# A helical minibinder against a Panagrolaimus exostosin GT47 domain-containing protein

Target sequence, possibly a single domain of the protein: MANNLTPFDKRTTLLFISFSPYTPLRSKALKYFKNAFNNNQNVEINEAFTEWPIYLSKSGNAKFILSPPGNGIDPHRNWEALSMGAVPIVLNQSEFQSLFDDMPVMVVNDWSEVTEANMEKFIHERLTNNFSKDEIPWRPKLWLRYWLTKIMNAKFDYIKHNC

Starting binder sequence: MTKREKHRALDEAKVRYEAAMQDVYDRNAGGLTVESVMEIMRIVADYTREMDAIADAPDEPEPN

In silico complex, binder last:
């Protein structure tokens, strides 16, 4: 990978799907997406074990990364997606819905909401129209810093309150 | 650990985390790389582990 991450609008994979199907929810999600996006050139589904450097390289060329449940309160996949400048797609969980309101995270209530049309709509409504292209362009570094600060502070506050 | 000791340790861990993250961001002003993302993930994991260890430490009463 080059020293800099690929700019979001230069990325060639719309949706990257690569996760371990160790839970029933993850296995069901994988089956759904294989059927729903069969032969779709814009969607990459990686079913084989993927070594970390290859996963990161593919993530850095994706606009969206599917982040199914199974990570508990500490959503490492969301960190990884944002770190590589991609938008994680997550199922709505009531405990965390307000946390994602001002972040580049696409929250869906059902996997059927994950369509090319809805992903393009998200780009327009959340990434370009809510921020001036000239003032606050989509910047993975700035969004990662912002999101990471919010999440880590939330974890810190939770632990300190319960100590 | 007493609750006051836990709070102090958490505050100190946060300061170290913030300094480490600021250093990574400063070194990568031109943009993030795969290598810098891996460093960020390590820093976050270490901070998370440290916070969890402090939370899990046995509770002790405050001194009189």
């Amino acid at each position: 990978m080059a020293n800099n991450l690929t700019p979001f609008d230069k990325r060639t994979t719309l949706l990257f799907i690569s996760f371990s199907p160790y839970t029933p929810l993850r296995s069901k999600a994988l089956k759904y997406f294989k059927n729903a996006f069969n032969n779709n050139q814009n969607v990459e589904i990686n079913e084989a074990f993927t070594e970390w450097p290859i996963y990161l390289s593919k993530s850095g060329n994706a606009k969206f990364i599917l982040s199914p449940p199974g990570n508990g309160i500490d959503p490492h996949r969301n960190w990884e997606a944002l770190s590589m400048g991609a938008v994680p797609i997550v199922l709505n969980q009531s405990e965390f819905q307000s946390l994602f309101d001002d972040m580049p995270v696409m929250v869906v209530n059902d996997w059927s909401e994950v369509t090319e049309a809805n992903m393009e709509k998200f780009i327009h409504e959340r990434l370009t129209n809510n921020f001036s292209k000239d003032e606050i362009p989509w910047r993975p570094k700035l969004w990662l810093r912002y999101w990471l600060t919010k999440i880590m502070n939330a974890k810190f506050d939770y632990i300190k309150h319960n100590c | 650990m007493t609750k006051r000791e836990k709070h102090r340790a958490l505050d100190e861990a946060k300061v170290r985390y913030e300094a480490a993250m600021q250093d990574v961001y400063d070194r990568n002003a031109g943009g993030l790389t795969v290598e810098s993302v891996m460093e960020i993930m390590r820093i976050v994991a270490d901070y998370t582990r440290e916070m969890d260890a402090i939370a899990d430490a046995p509770d002790e009463p405050e001194p009189n």

The site on this exostosin GT47 domain-containing protein was mostly helical. One stretch of the target presented the hydrophobic Leu148, Met152, Phe156 and Ile159 among the basic Lys141, Arg145, Lys155 and Lys160. A neighbouring target patch included Trp52, Leu56, His76, Trp79 and Met84. The 64-residue binder lay across the site as two helices, with its connecting loop near target Lys141.

All structures and binding outcomes described here came from computational prediction, and none was measured. Each step was compared with the best design up to that point, called the reference. Mutations always refer to the binder.

## Step 1: Val15Ala

Val15, in the first helix, had no persistent contact with the target. Predicted binding was essentially unchanged with alanine, and the starting design remained the reference. Ala15 made no lasting contact either, which suggests that this side chain contributed little to recognition.

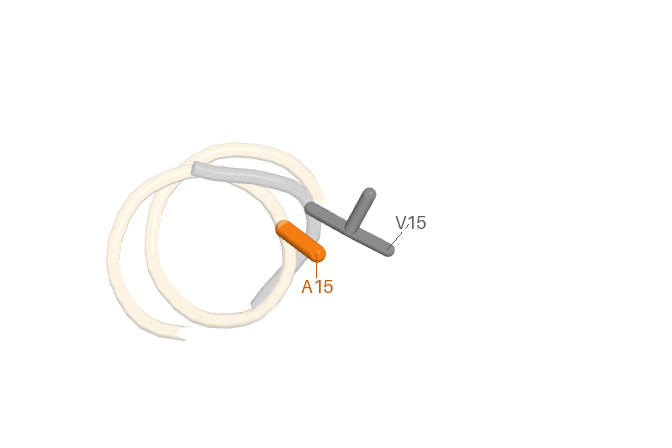
Val15Ala, with the old side chain gray and the new one orange; target residues, blue in other close-ups, are too distant to be drawn. Throughout, dashed lines are the polar contacts of just the one model drawn; only those that persist from model to model count as bonds in the text.

## Step 2: Met21Ile, Gly31Asp and Tyr47Trp

Met21 in the first helix grazed target Leu148, Gly31 in the loop brushed target Asn4, and Tyr47 in the second helix rested on target Met152. Predicted binding was greatly improved, and all three mutations were carried forward in a new reference.

Ile21 packed against target Leu148, Asp31 formed a salt bridge with target Lys141, and Trp47 stayed on target Met152. Elsewhere, binder Lys14 gained a hydrogen bond to target Asn153, and binder Val44 and Ala45 reached target His76, though a few other contacts lapsed. Closer hydrophobic packing and charge pairing may both have helped, but no single mutation can be credited.

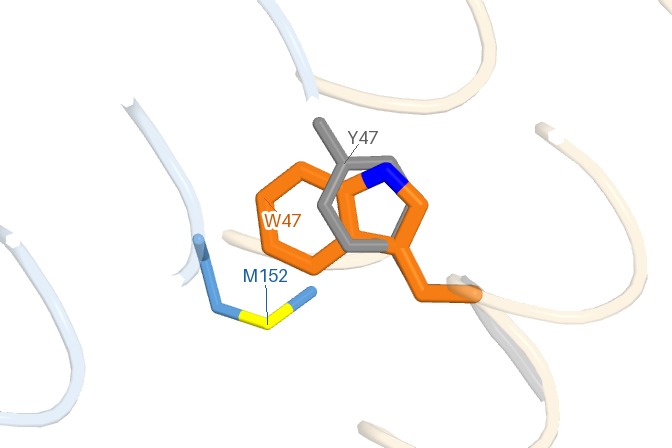
Tyr47Trp beside target Met152, with the old binder laid onto the new pose.

## Step 3: Met41Ile

Met41, in the second helix, lay among target Trp52, Leu56, Trp79, Glu80 and Met84. The variant was expected to bind about as well as the reference, and was not adopted. Ile41 kept target Trp52, Trp79 and Glu80 as partners, so a shorter, branched hydrophobic group apparently sufficed.

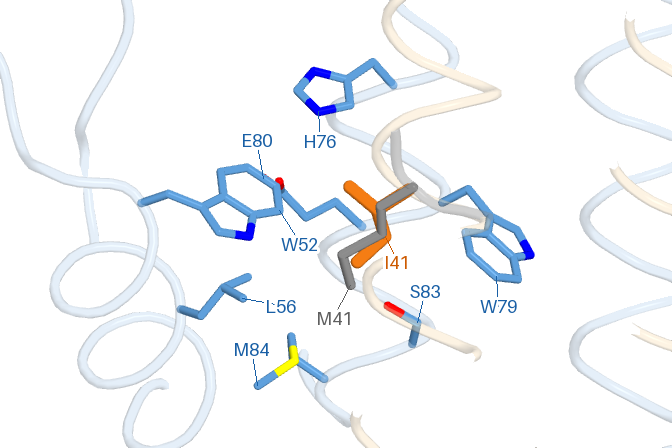
Met41Ile among target residues including Trp52, Leu56, Trp79, Glu80 and Met84.

## Step 4: Leu10Tyr

Leu10, in the first helix, nestled against target Phe156, Ile159 and Lys160. With tyrosine, the design was expected to be a much weaker binder, and leucine was retained. The variant could not be placed reliably on the target. A plausible inference is that this patch suited the particular shape and nonpolar character of leucine.

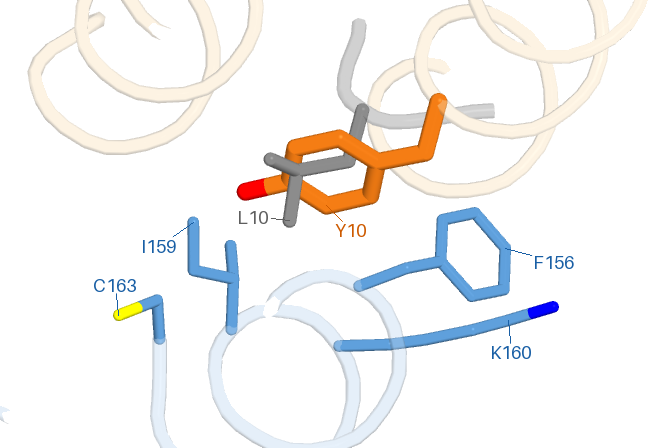
Leu10Tyr with target Phe156, Ile159, Lys160 and Cys163.

## Step 5: Glu18Gln

Glu18, in the first helix, made glancing contact with target Asn153. Replacing the acid with an amide left predicted binding about the same, and the reference stood. Gln18 was equally peripheral, so the charge seemed dispensable. The hydrogen bond from binder Lys14 to target Asn153 disappeared without evident cost.

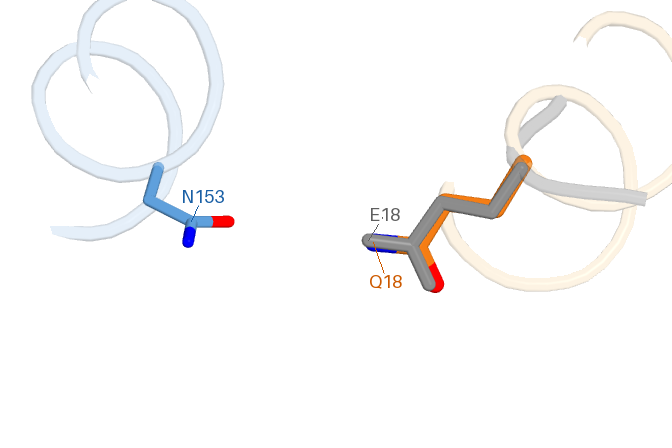
Glu18Gln near target Asn153.

## Step 6: Lys6Glu, Glu18Met and Asp31Met

Lys6, early in the first helix, leaned on target Cys163, while Glu18 skirted target Asn153 and Asp31 paired with target Lys141. Predicted binding was sharply reduced, and the mutations were dropped.

Glu6 only grazed target Cys163, and neither methionine held a contact. Loss of the salt bridge may have contributed, although its effect cannot be separated from the charge reversal at position 6 or the added nonpolar surface.

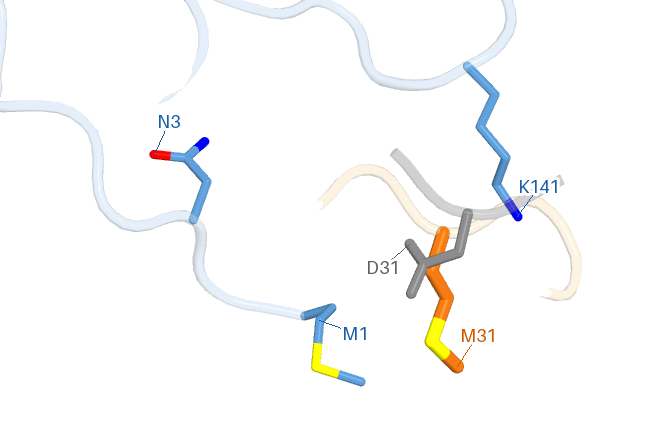
Asp31Met with target Met1, Asn3 and Lys141.

## Step 7: Ile40Leu, Ala45Val and Asp52Ser

Along the second helix, Ile40 touched target Trp79, Ala45 met target His76, and Asp52 formed a salt bridge with target Lys155. This combination was expected to be a far weaker binder and was set aside.

Leu40 packed against target Leu144 and Leu148 instead, while Val45 and Ser52 had no lasting partners. Binder Met41 also lost part of its packing. The helix may have seated less well, and serine could not replace the charge that had complemented the lysine.

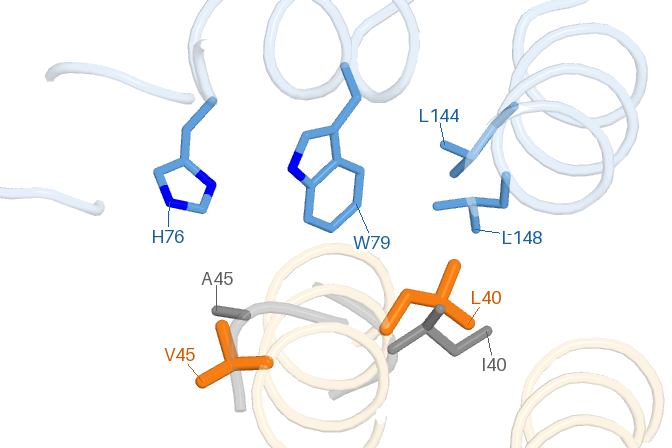
Ile40Leu and Ala45Val with target His76, Trp79, Leu144 and Leu148.

## Step 8: Ile21Glu, Met41Phe and Thr48Pro

Ile21 lay against target Leu148, Met41 occupied the patch around target Trp52 and Trp79, and Thr48 in the second helix touched target Pro75. A large reduction in predicted binding left the reference in place.

Glu21 still met target Leu148, placing a charge against a nonpolar group. Phe41 contacted target Leu56, Glu80 and Ser83 but neither tryptophan. Pro48 met target Met152 and Lys155 and, lacking an amide hydrogen, may have distorted its helix. Any of these could account for the loss.

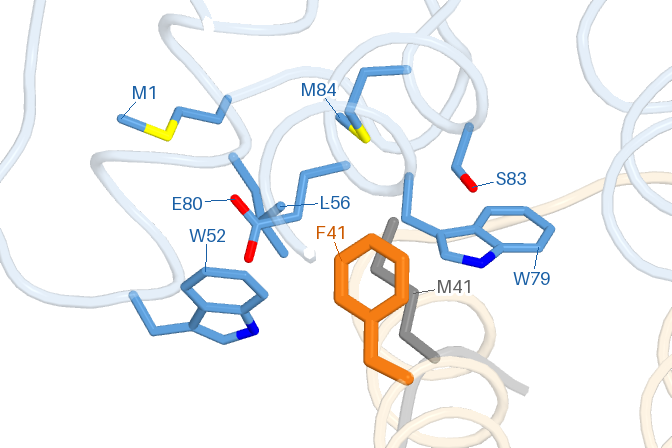
Met41Phe among target residues including Trp52, Leu56, Trp79, Glu80 and Ser83.

## Step 9: Lys14His, Glu18Gln and Trp47Phe

Lys14 lay on target Phe156 and hydrogen-bonded to target Asn153, which Glu18 brushed. Trp47 covered target Met152. Predicted binding was greatly reduced, and the variant was discarded.

All three new residues kept the same partners, so the contacts do not explain the result. Because Glu18Gln alone had been neutral, the likelier cause lay at position 14 or 47, or in the combination.

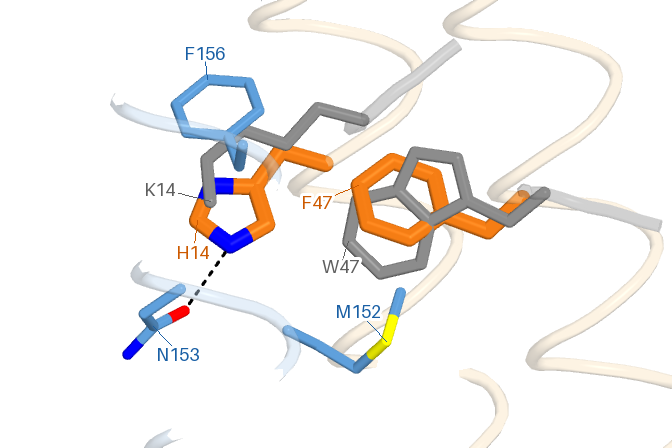
Lys14His and Trp47Phe with target Met152, Asn153 and Phe156.

## Step 10: Gln22Met, Ile40Trp and Met51Leu

Gln22 in the first helix hydrogen-bonded to target Arg145. In the second, Ile40 touched target Trp79, and Met51 spanned target Lys155, Phe156 and Ile159. The resulting design was expected to be a much weaker binder and was not kept.

No dependable bound arrangement emerged. Removal of a hydrogen-bonding amide, crowding by tryptophan and loss of methionine's flexible reach are all possible causes.

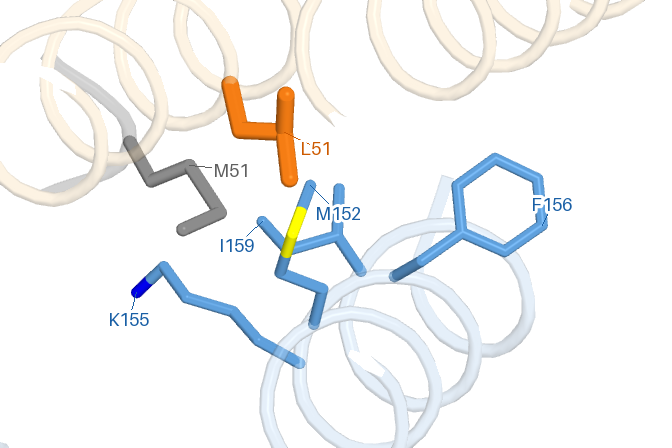
Met51Leu with target Met152, Lys155, Phe156 and Ile159.

## Step 11: Lys3Leu, Leu10Ile and Tyr25Phe

In the first helix, Lys3 contacted target Cys163, Leu10 sat by target Phe156 and Ile159, and Tyr25 lay along target Arg145. Predicted binding fell steeply, and the reference was retained.

The variant's placement was too uncertain for contacts to be assigned. Isoleucine branches closer to the backbone than leucine and may have fitted this sensitive position poorly, but the other mutations could share responsibility.

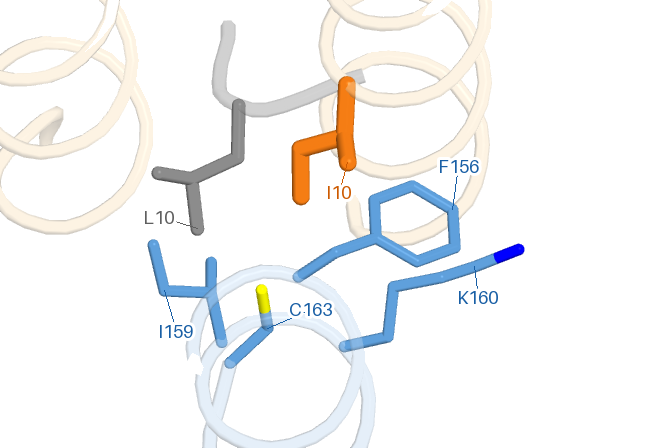
Leu10Ile beside target Phe156, Ile159, Lys160 and Cys163.

## Step 12: Leu10Phe, Tyr25Phe and Ala55Val

Leu10 and Ala55 met target Ile159 from different helices, while Tyr25 rested on target Arg145. The variant was expected to be a far weaker binder and went no further.

Its position on the target was unresolved. Enlarging two side chains around the same target residue may have crowded the interface, and removal of the tyrosine hydroxyl cannot be excluded as a cause.

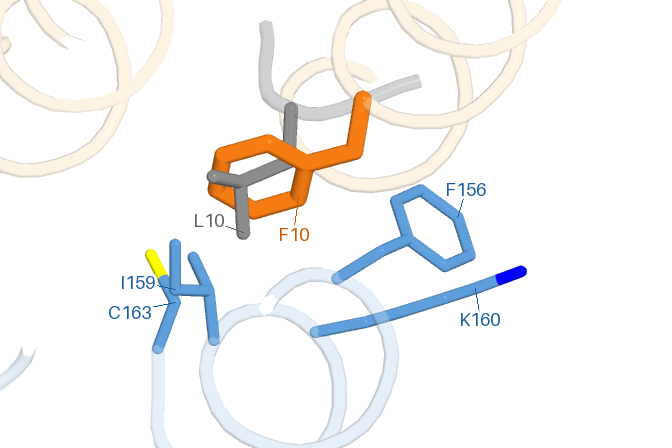
Leu10Phe with target Phe156, Ile159, Lys160 and Cys163.

## Step 13: Leu10Lys, Met51Gln and Asp52Asn

Leu10 and Met51 shared target Phe156 and Ile159, and Asp52 paired with target Lys155. These mutations strongly reduced predicted binding, and none was carried forward.

There was no trustworthy complex to inspect. Chemically, the changes put polar groups opposite a hydrophobic patch and made the binder more positive beside target lysines, both probably unfavorable.

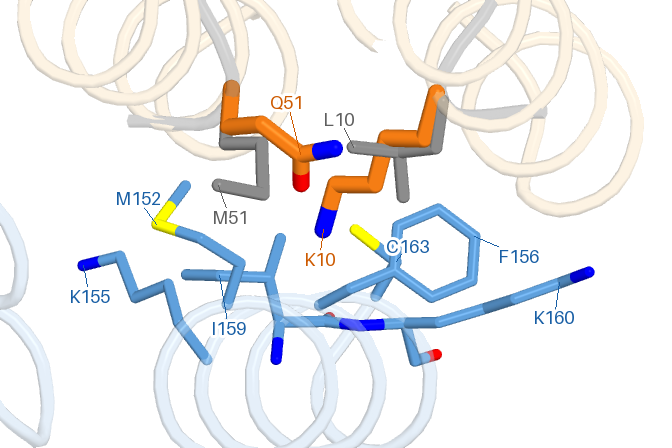
Leu10Lys and Met51Gln laid onto the earlier design's pose, near target Lys155, Phe156, Ile159 and Lys160.

## Step 14: Ala29Pro

Ala29, in the loop, had no persistent contact with the target. With proline, the design was expected to be a stronger binder, and it became the reference.

The backbones of binder Asn28, Pro29 and Gly30 now hydrogen-bonded to target Lys141, and binder Tyr25 packed against it. Binder Asp31 lost its salt bridge to that lysine, and binder Val44 left target His76. Proline restricts backbone rotation and may have held the loop in a shape that presented its carbonyl groups to the lysine.

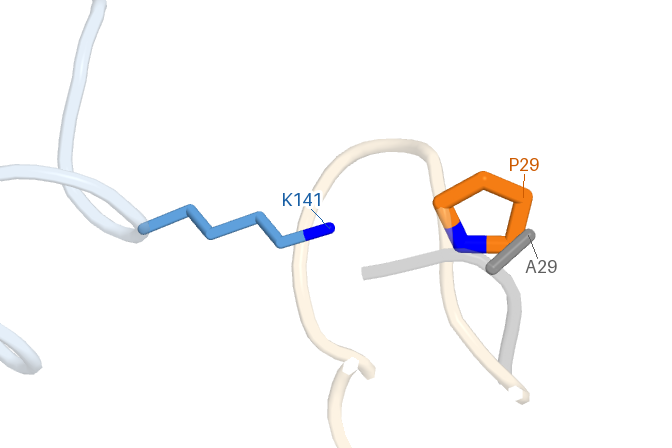
Ala29Pro beside target Lys141.

## Step 15: Val34Tyr

Val34, at the start of the second helix, lightly touched target Ala2 and Asn4. Predicted binding was greatly reduced relative to the new reference, so valine stayed.

Tyr34 made a backbone hydrogen bond with target Asn3 and packed against target Asn3, Leu5 and Met84. However, binder Val37, Val44 and Ala45 lost target Trp79, Pro75 and His76, respectively. The large ring may have gained local contacts at the expense of the helix's overall seating.

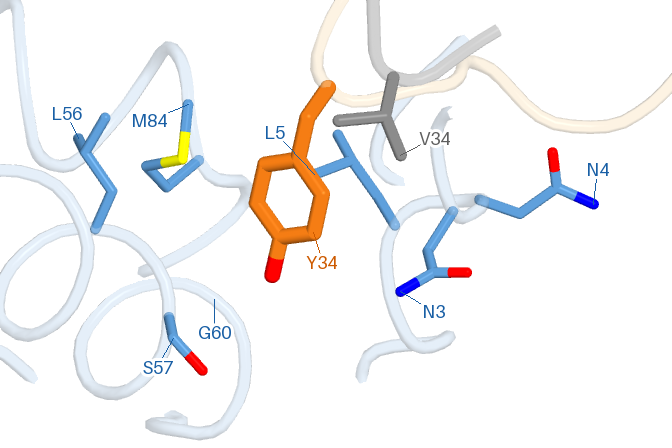
Val34Tyr among target residues including Asn3, Asn4, Leu5, Leu56 and Met84.

## Step 16: Gly30Lys, Leu32Ala and Arg42Glu

In the loop, Gly30 bonded to target Lys141 through its backbone and Leu32 lay against the same lysine. Arg42, in the second helix, grazed target Trp52. The design was expected to be a much weaker binder, and the reference stood.

Lys30 and Ala32 scarcely reached target Lys141, and Glu42 had no regular partner. Introducing a like charge and trimming the leucine plausibly loosened the loop's hold, though neither change was tested alone.

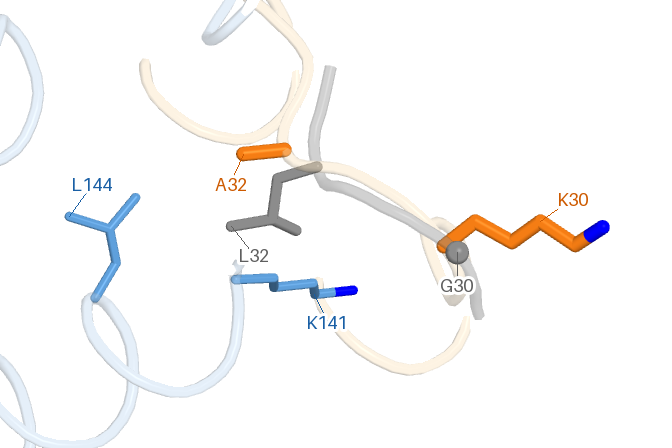
Leu32Ala and Gly30Lys with target Lys141 and Leu144.

## Step 17: Lys3Glu, Asp11Phe and Ala45Val

Lys3 touched target Cys163, Asp11 in the first helix formed a salt bridge with target Lys160, and Ala45 met target His76. Predicted binding dropped sharply, and the mutations were not adopted.

Glu3 made no lasting contact and Phe11 merely brushed target Phe156, while Val45 remained on target His76. The missing salt bridge is a reasonable but unisolated explanation.

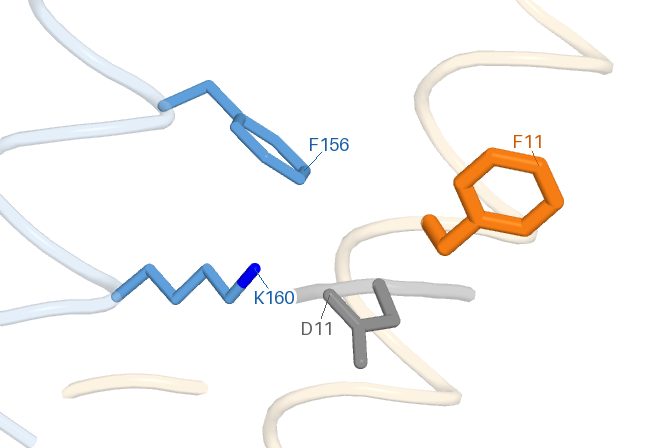
Asp11Phe with target Phe156 and Lys160.

## Step 18: Lys14Glu, Asn28Ser and Met51Ser

Lys14 engaged target Asn153 and Phe156, the Asn28 backbone bonded to target Lys141, and Met51 lay on target Lys155 and Phe156. The variant was expected to be a far weaker binder, leaving the reference as it was.

No binding geometry could be assigned with confidence. Shortening two side chains that covered target Phe156, and reversing the charge of one, may have undermined that patch.

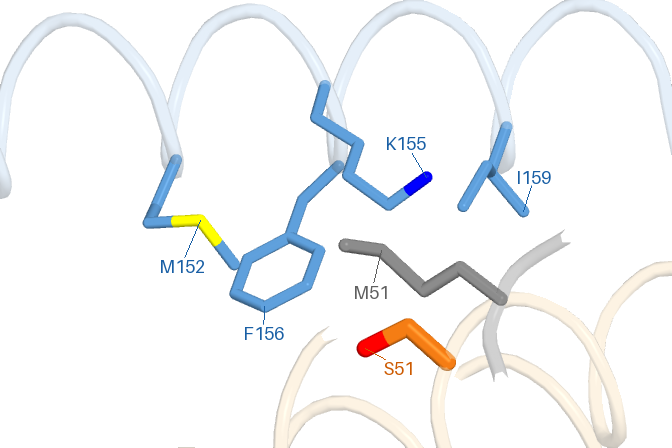
Met51Ser with target Met152, Lys155, Phe156 and Ile159.

## The resulting design

The best design came from step 14 and carried Met21Ile, Ala29Pro, Gly31Asp and Tyr47Trp. Its interface was modelled with confidence, and its predicted binding was greatly improved over the start.

Final binder sequence: MTKREKHRALDEAKVRYEAAIQDVYDRNPGDLTVESVMEIMRIVADWTREMDAIADAPDEPEPN

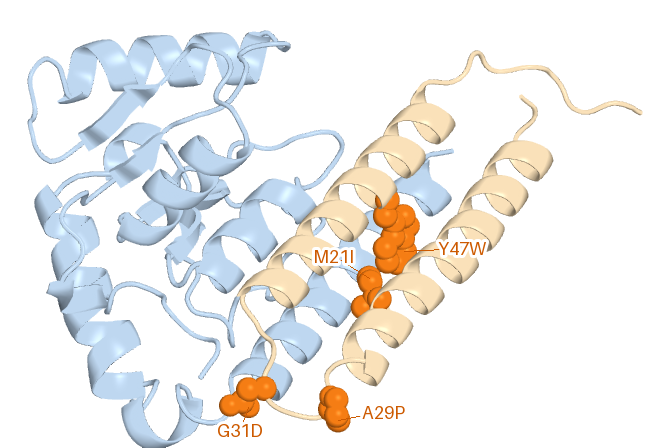
The whole final complex, with the target pale blue, the binder pale orange and the side chains that differ from the start as orange spheres.

## What the predictions favor

The predictions favored closely fitted nonpolar side chains around target Phe156, supplied by binder Leu10 and Met51. Every variant that altered either was expected to bind far more weakly, although only Leu10Tyr was tested alone. Binder Ile21 on target Leu148 and Trp47 on target Met152 were favored as a set with Asp31. Binder position 41 accepted methionine or isoleucine against target Trp52 and Trp79.

Around this core, the preferred design matched target Lys160 and Lys155 with binder Asp11 and Asp52, and target Arg145 with binder Gln22 and Tyr25, though their separate contributions remained unknown. At target Lys141, the predictions favored a loop containing Pro29 that offered backbone hydrogen bonds, even at the cost of a salt bridge.

The clearest changes to avoid were tyrosines at binder positions 10 and 34. The combined mutations also argued, less directly, against polar groups on the hydrophobic patches, proline within the second helix and removal of the acids facing target lysines. New local contacts did not ensure better predicted binding when the second helix lost its packing around target His76 and Trp79.